# Tuning a minibinder against an MmcQ/YjbR family protein

The target is an MmcQ/YjbR family DNA-binding protein from Acidobacteriota.

Target sequence: MMNAEHFRRIALQMEGAIEGAHMGHPDFRVNGRIFATLHPDLQRGMVKLTPEQQQRFTRENPEMFVPESGAWGRQGCTRVRLDLVGEDALGETITLAWQNTTRKNVVGQAKPKRKTRSIPPSPKR

Starting binder sequence: MTEREREVLRAAREFDAEERRLALEVARELTEEQFRQLLRDLEQIVGSSPEEYLRAHRERARRSR

All structures and binding outcomes here are computed, and none has been measured.

## Mutant 1: G47→I

Q: Would G47→I loosen the binder's predicted grip?

A: Yes, greatly. The binder's G47 sits in a loop, grazing target T37, M46, E68, W72 and C77. With isoleucine, no reliable complex emerges. A side chain that branches right beside the backbone may not suit this loop.

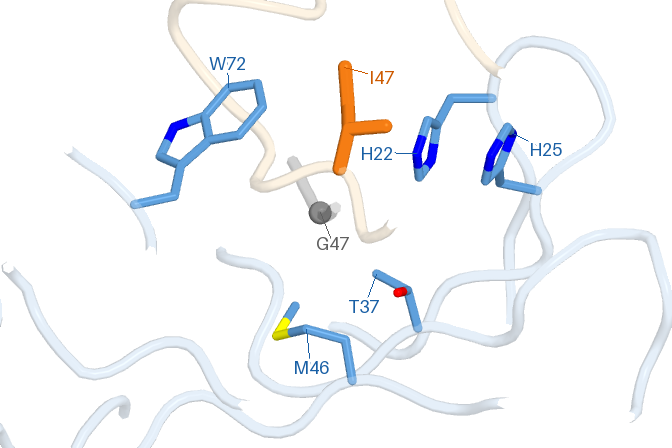
G47→I near target H22, H25, T37, M46 and W72, with the old side chain gray, the new one orange and target residues blue. These views use one predicted model apiece and draw its polar contacts as dashes; a bond that most other predictions lack is treated as absent in the text.

## Mutant 2: G47→Y

Q: Would G47→Y disrupt modelled binding?

A: No, it looks about the same. Tyrosine lies against target H22, M23 and H25 and hydrogen bonds to H25, while binder F15 gains contact with target W72. However, binder V46 loses target W72, and binder Y53 stops packing against target H22. Gains and losses seem to cancel, so glycine stays.

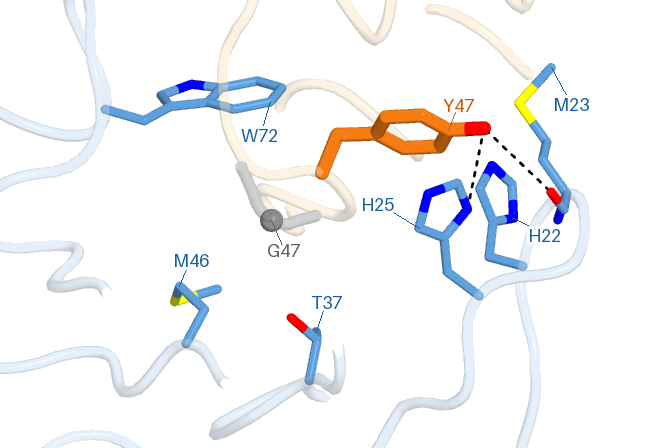
G47→Y with target H22, M23, H25, T37, M46 and W72.

## Mutant 3: F15→Y

Q: True or false: F15→Y is predicted to favor binding.

A: False; it is strongly disfavored. The binder's loop residue F15 rests against target A71, and tyrosine leaves the binder without a dependable placement. The added hydroxyl may be unwelcome at this nonpolar contact.

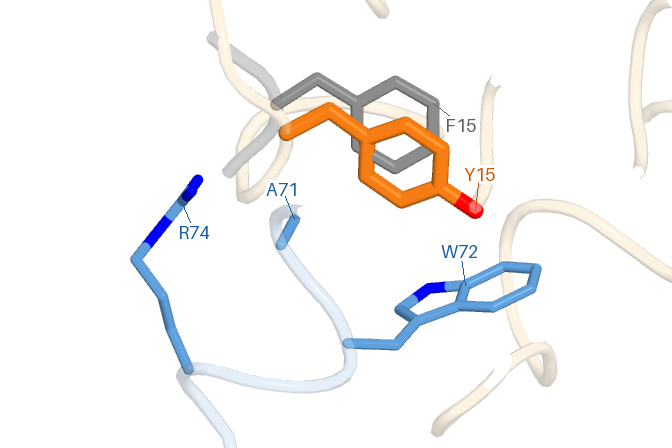
F15→Y overlaid on the starting pose, with target A71, W72 and R74.

## Mutant 4: E19→R

Q: Is the E19→R mutant a stronger predicted binder than the starting design?

A: No, far weaker. In the binder's second helix, E19 touches target G70, hydrogen bonds to the A71 backbone and forms a salt bridge with R74. Arginine yields no trustworthy complex, plausibly because it puts a positive charge beside another.

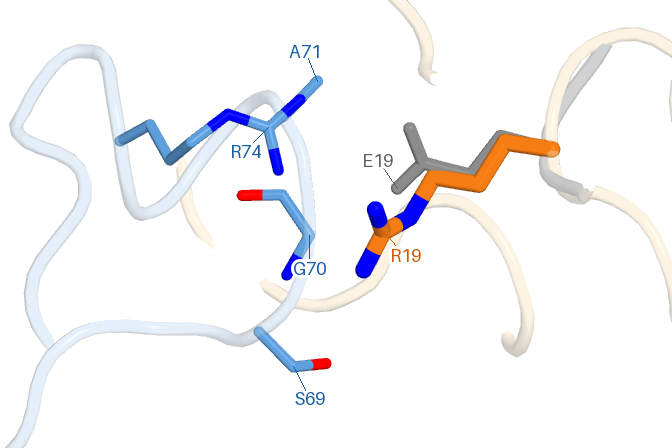
E19→R overlaid on the starting pose, with target S69, G70, A71 and R74.

## Mutant 5: A56→D

Q: How does A56→D change predicted affinity?

A: It probably lowers it. In the binder's fourth helix, alanine and aspartate both just brush target M23. Aspartate seems to bring a charge without the reach to find a partner, and it is also a poorer helix former.

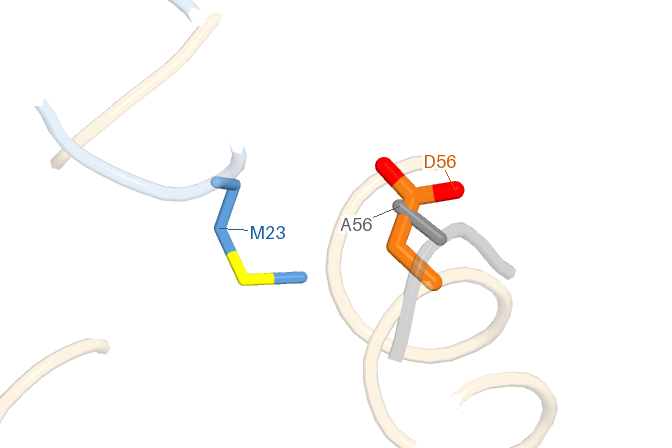
A56→D beside target M23.

## Mutant 6: H57→N

Q: Would the H57→N mutant lose grip in the model?

A: No, its predicted grip tightens. Both residues lean on target M23 from the fourth helix, and elsewhere binder F15 picks up target W72. The smaller side chain may let the binder settle better, though the local contacts don't show why. H57→N is kept, making this the current lead.

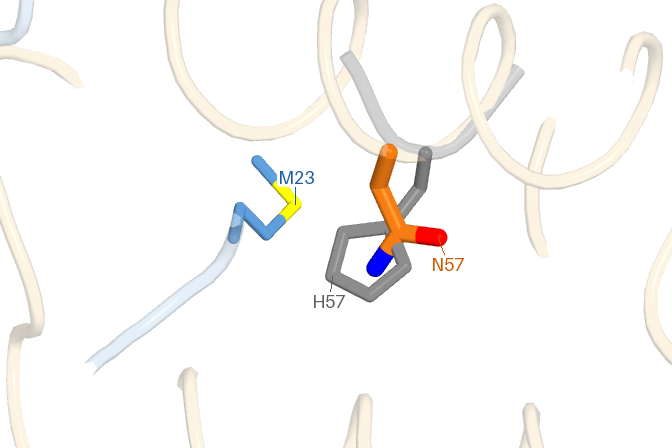
H57→N beside target M23.

## Mutant 7: E19→L

Q: Is E19→L expected to disrupt binding?

A: Yes, severely, and no convincing arrangement is found. Leucine can reproduce neither glutamate's hydrogen bond to the target's A71 backbone nor its salt bridge with R74. Removing the negative charge appears costly even without reversing it.

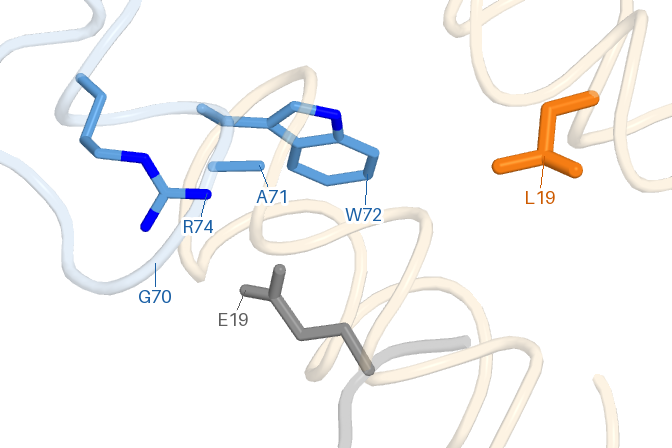
E19→L overlaid on the lead's pose, with target G70, A71, W72 and R74.

## Mutant 8: A56→E

Q: True or false: relative to the current lead, A56→E favors modelled binding.

A: True, by a large margin. Where alanine only skims target M23, glutamate lies against it and hydrogen bonds to target H25. It carries the same charge as aspartate, so its extra carbon of reach probably makes the difference. A56→E joins H57→N in the current lead.

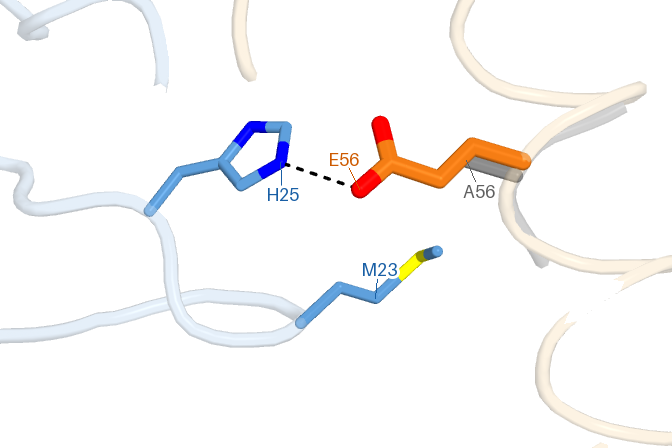
A56→E with target M23 and H25.

## Mutant 9: N57→Q

Q: Is the N57→Q mutant predicted to bind more strongly than the current lead?

A: No, more weakly. Both amides touch target M23, so the contacts don't explain the drop. Since asparagine also beats histidine, a compact side chain may fit best.

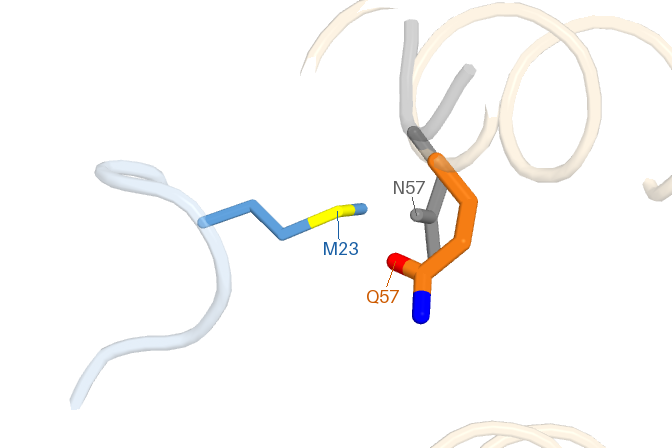
N57→Q beside target M23.

## Mutant 10: G47→V

Q: What does G47→V do to computed affinity?

A: It lowers it sharply. Glycine now lightly contacts target M46 and W72, and valine gives no credible complex. Size alone is an unlikely cause, since tyrosine is tolerated. Valine shares isoleucine's branching next to the backbone, which may strain the loop.

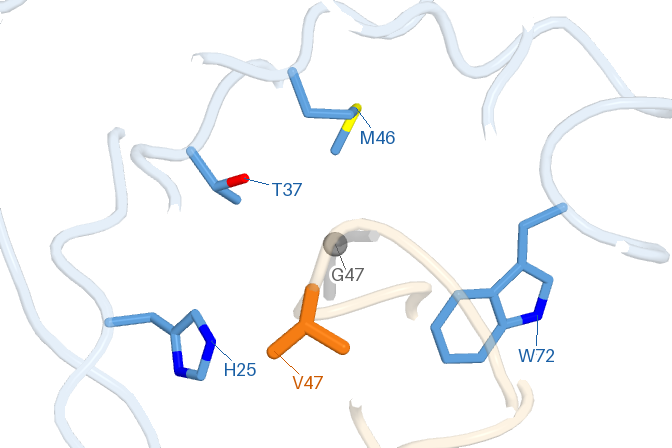
G47→V with target H25, T37, M46 and W72.

## Mutant 11: V46→S

Q: If V46→S were made, would the predicted grip loosen?

A: Yes, drastically. The binder's loop residue V46 nestles against target H22 and I34, and its backbone hydrogen bonds to H22. With serine, the binder cannot be placed reliably. Serine could in principle keep that backbone bond, so lost nonpolar packing is the likelier cause.

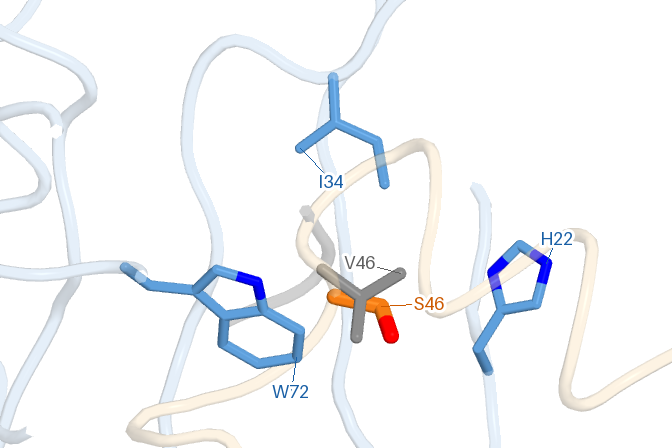
V46→S with target H22, I34 and W72.

## Mutant 12: G47→R

Q: Would G47→R disrupt binding in the model?

A: Yes, badly. Arginine makes more contact than glycine, hydrogen bonding to target H25 and the H22 backbone and lying against H25 and W72. But binder E56 loses its bond to target H25, and binder Q44 loses its backbone-mediated bonds with target G32 and K48. The new contacts apparently displace more valuable ones.

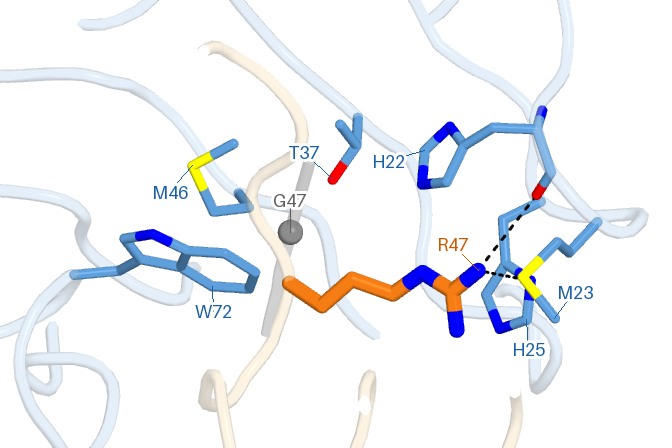
G47→R with target H22, M23, H25, T37, M46 and W72.

## Mutant 13: E19→W

Q: True or false: E19→W is expected to improve binding over the current lead.

A: False; predicted binding is far worse, with no well-defined complex. In the current lead, E19 touches target G70 and hydrogen bonds to the A71 backbone, though it no longer bridges to R74. Tryptophan is bulky and uncharged, probably a poor match for this polar spot.

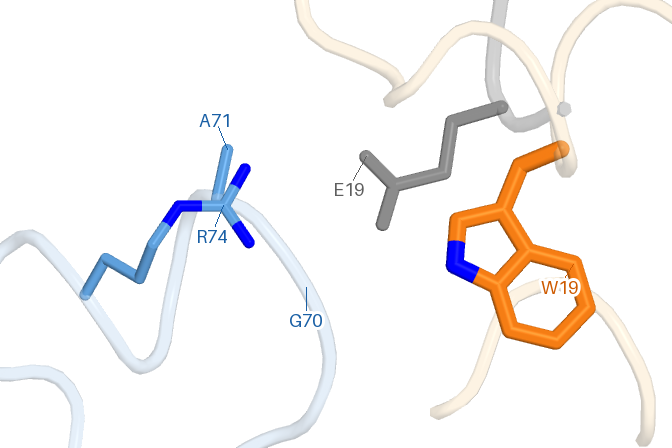
E19→W with target G70, A71 and R74.

## Mutant 14: S48→T

Q: Is the S48→T mutant a stronger modelled binder than the current lead?

A: No, weaker. The binder's loop serine grazes target H39, E68, S69, W72 and R79, while threonine keeps only faint contact with E68 and W72. Its extra methyl may crowd the loop or restrict its shape.

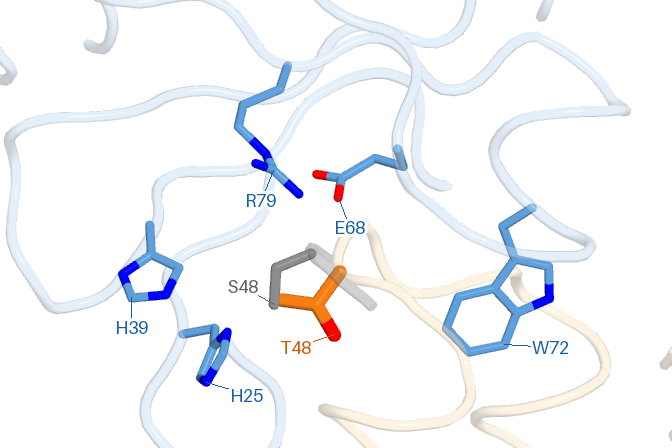
S48→T with target H25, H39, E68, W72 and R79.

## Mutant 15: E19→F

Q: How does E19→F change expected affinity?

A: It probably lowers it greatly, and the binder again finds no dependable position. Phenylalanine cannot take over glutamate's hydrogen bond to the target's A71 backbone. As with leucine and tryptophan, hydrophobic bulk seems no substitute for an acidic group.

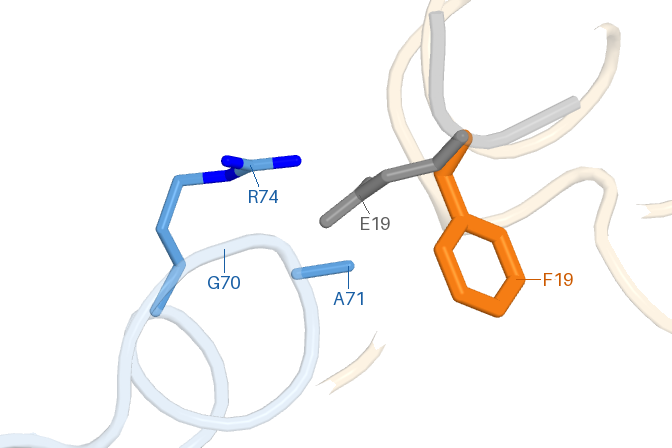
E19→F overlaid on the lead's pose, with target G70, A71 and R74.

## Mutant 16: Y53→F

Q: Would Y53→F cost the binder some of its predicted grip?

A: Yes, its grip loosens. In the fourth helix, Y53 touches both M23 and W72 of the target, whereas phenylalanine keeps only W72. The hydroxyl may supply the reach or ring position needed to meet M23.

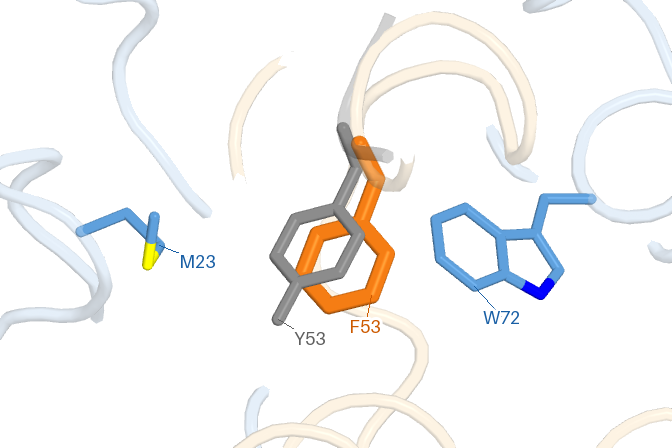
Y53→F with target M23 and W72.

## Mutant 17: E19→D

Q: Is E19→D predicted to disrupt binding?

A: No, binding looks about the same. The shorter aspartate loses the hydrogen bond to target A71 and only skims G70, but binder D16 gains a salt bridge with target R74, which may compensate. As the only tolerated replacement here, it suggests that negative charge matters more than that particular bond. The current lead keeps glutamate.

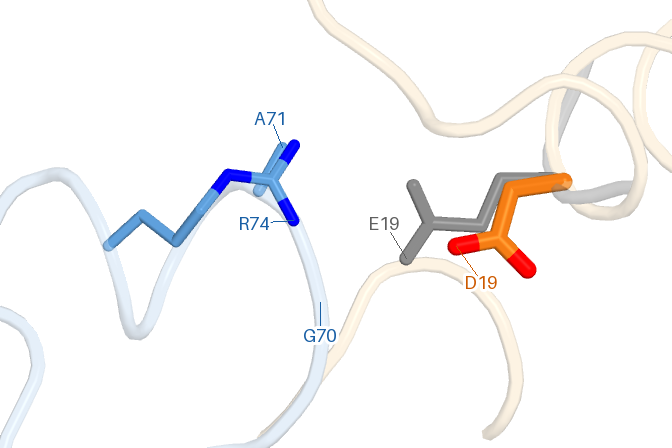
E19→D with target G70, A71 and R74.

## Mutant 18: I45→E

Q: True or false: relative to the current lead, I45→E favors computed binding.

A: False; it disfavors it. The binder's loop residue I45 presses against target K48 and W72, and its backbone hydrogen bonds to K48. Glutamate keeps that bond and the W72 contact, but loses the K48 packing and forms no salt bridge. The lysine's hydrocarbon stem seems to be the more useful partner here.

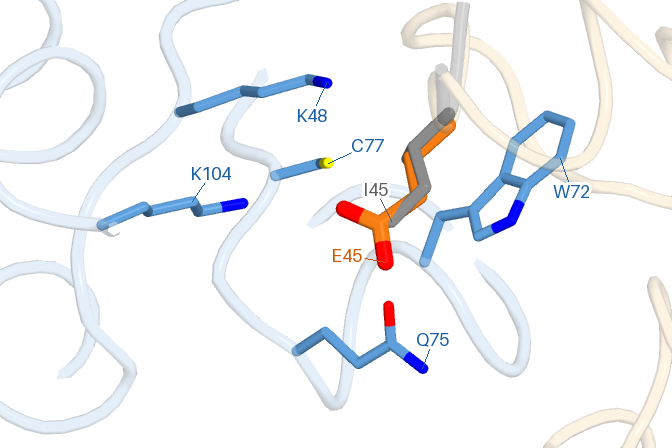
I45→E with target K48, W72, Q75, C77 and K104.

## Mutant 19: S48→G

Q: Is the S48→G mutant a stronger predicted binder than the current lead?

A: Yes, stronger. Serine's light contacts give way to a hydrogen bond from the glycine backbone to target E68. Binder E52 also comes close to E68, a like-charge pairing that is apparently outweighed. Given threonine's result, less side chain seems to let the loop sit better. S48→G is kept.

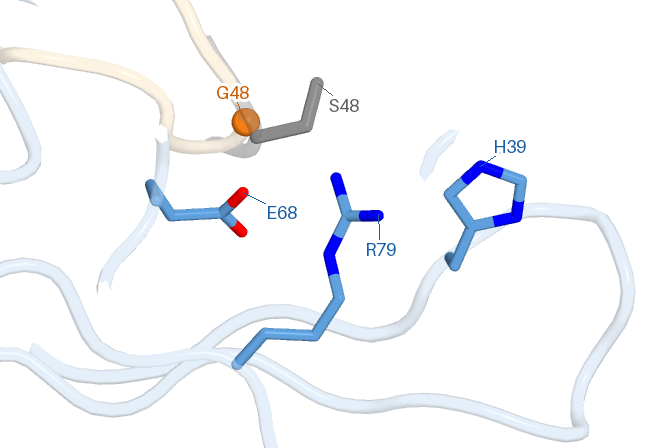
S48→G with target H39, E68 and R79.

## The final design

The best design overall combines S48→G, A56→E and H57→N. It has a confidently modelled interface and is predicted to bind far better than the start.

Final binder sequence: MTEREREVLRAAREFDAEERRLALEVARELTEEQFRQLLRDLEQIVGGSPEEYLRENRERARRSR

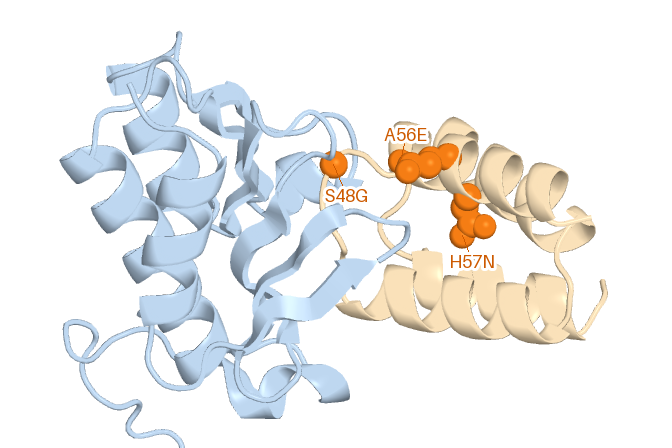
The final complex, with the target pale blue, the binder pale orange and side chains that differ from the start as orange spheres.

## What this target wants

The predictions favor a binder loop that lies close to the target. Binder Q44, I45 and V46 make hydrogen bonds with target H22, G32, I34 and K48, each involving a backbone. Positions 45 and 46 favor nonpolar side chains, which together cover target H22, I34, K48 and W72. Glycine does well at both 47 and 48, and tyrosine is tolerated at 47.

Target W72 is the central packing partner, also met by binder F15, L42, P50 and Y53. Around target M23 and H25, the fourth helix does best with tyrosine at 53, a glutamate at 56 that reaches H25, and a compact asparagine at 57. Near target G70, A71 and R74, the predictions favor phenylalanine at binder position 15 and an acidic residue at 19.

They disfavor isoleucine, valine or arginine at 47, threonine at 48, polar replacements at 45 and 46, and hydrophobic or positive residues at 19. Near matches also carry a predicted cost: tyrosine at 15, phenylalanine at 53, aspartate at 56 and glutamine at 57.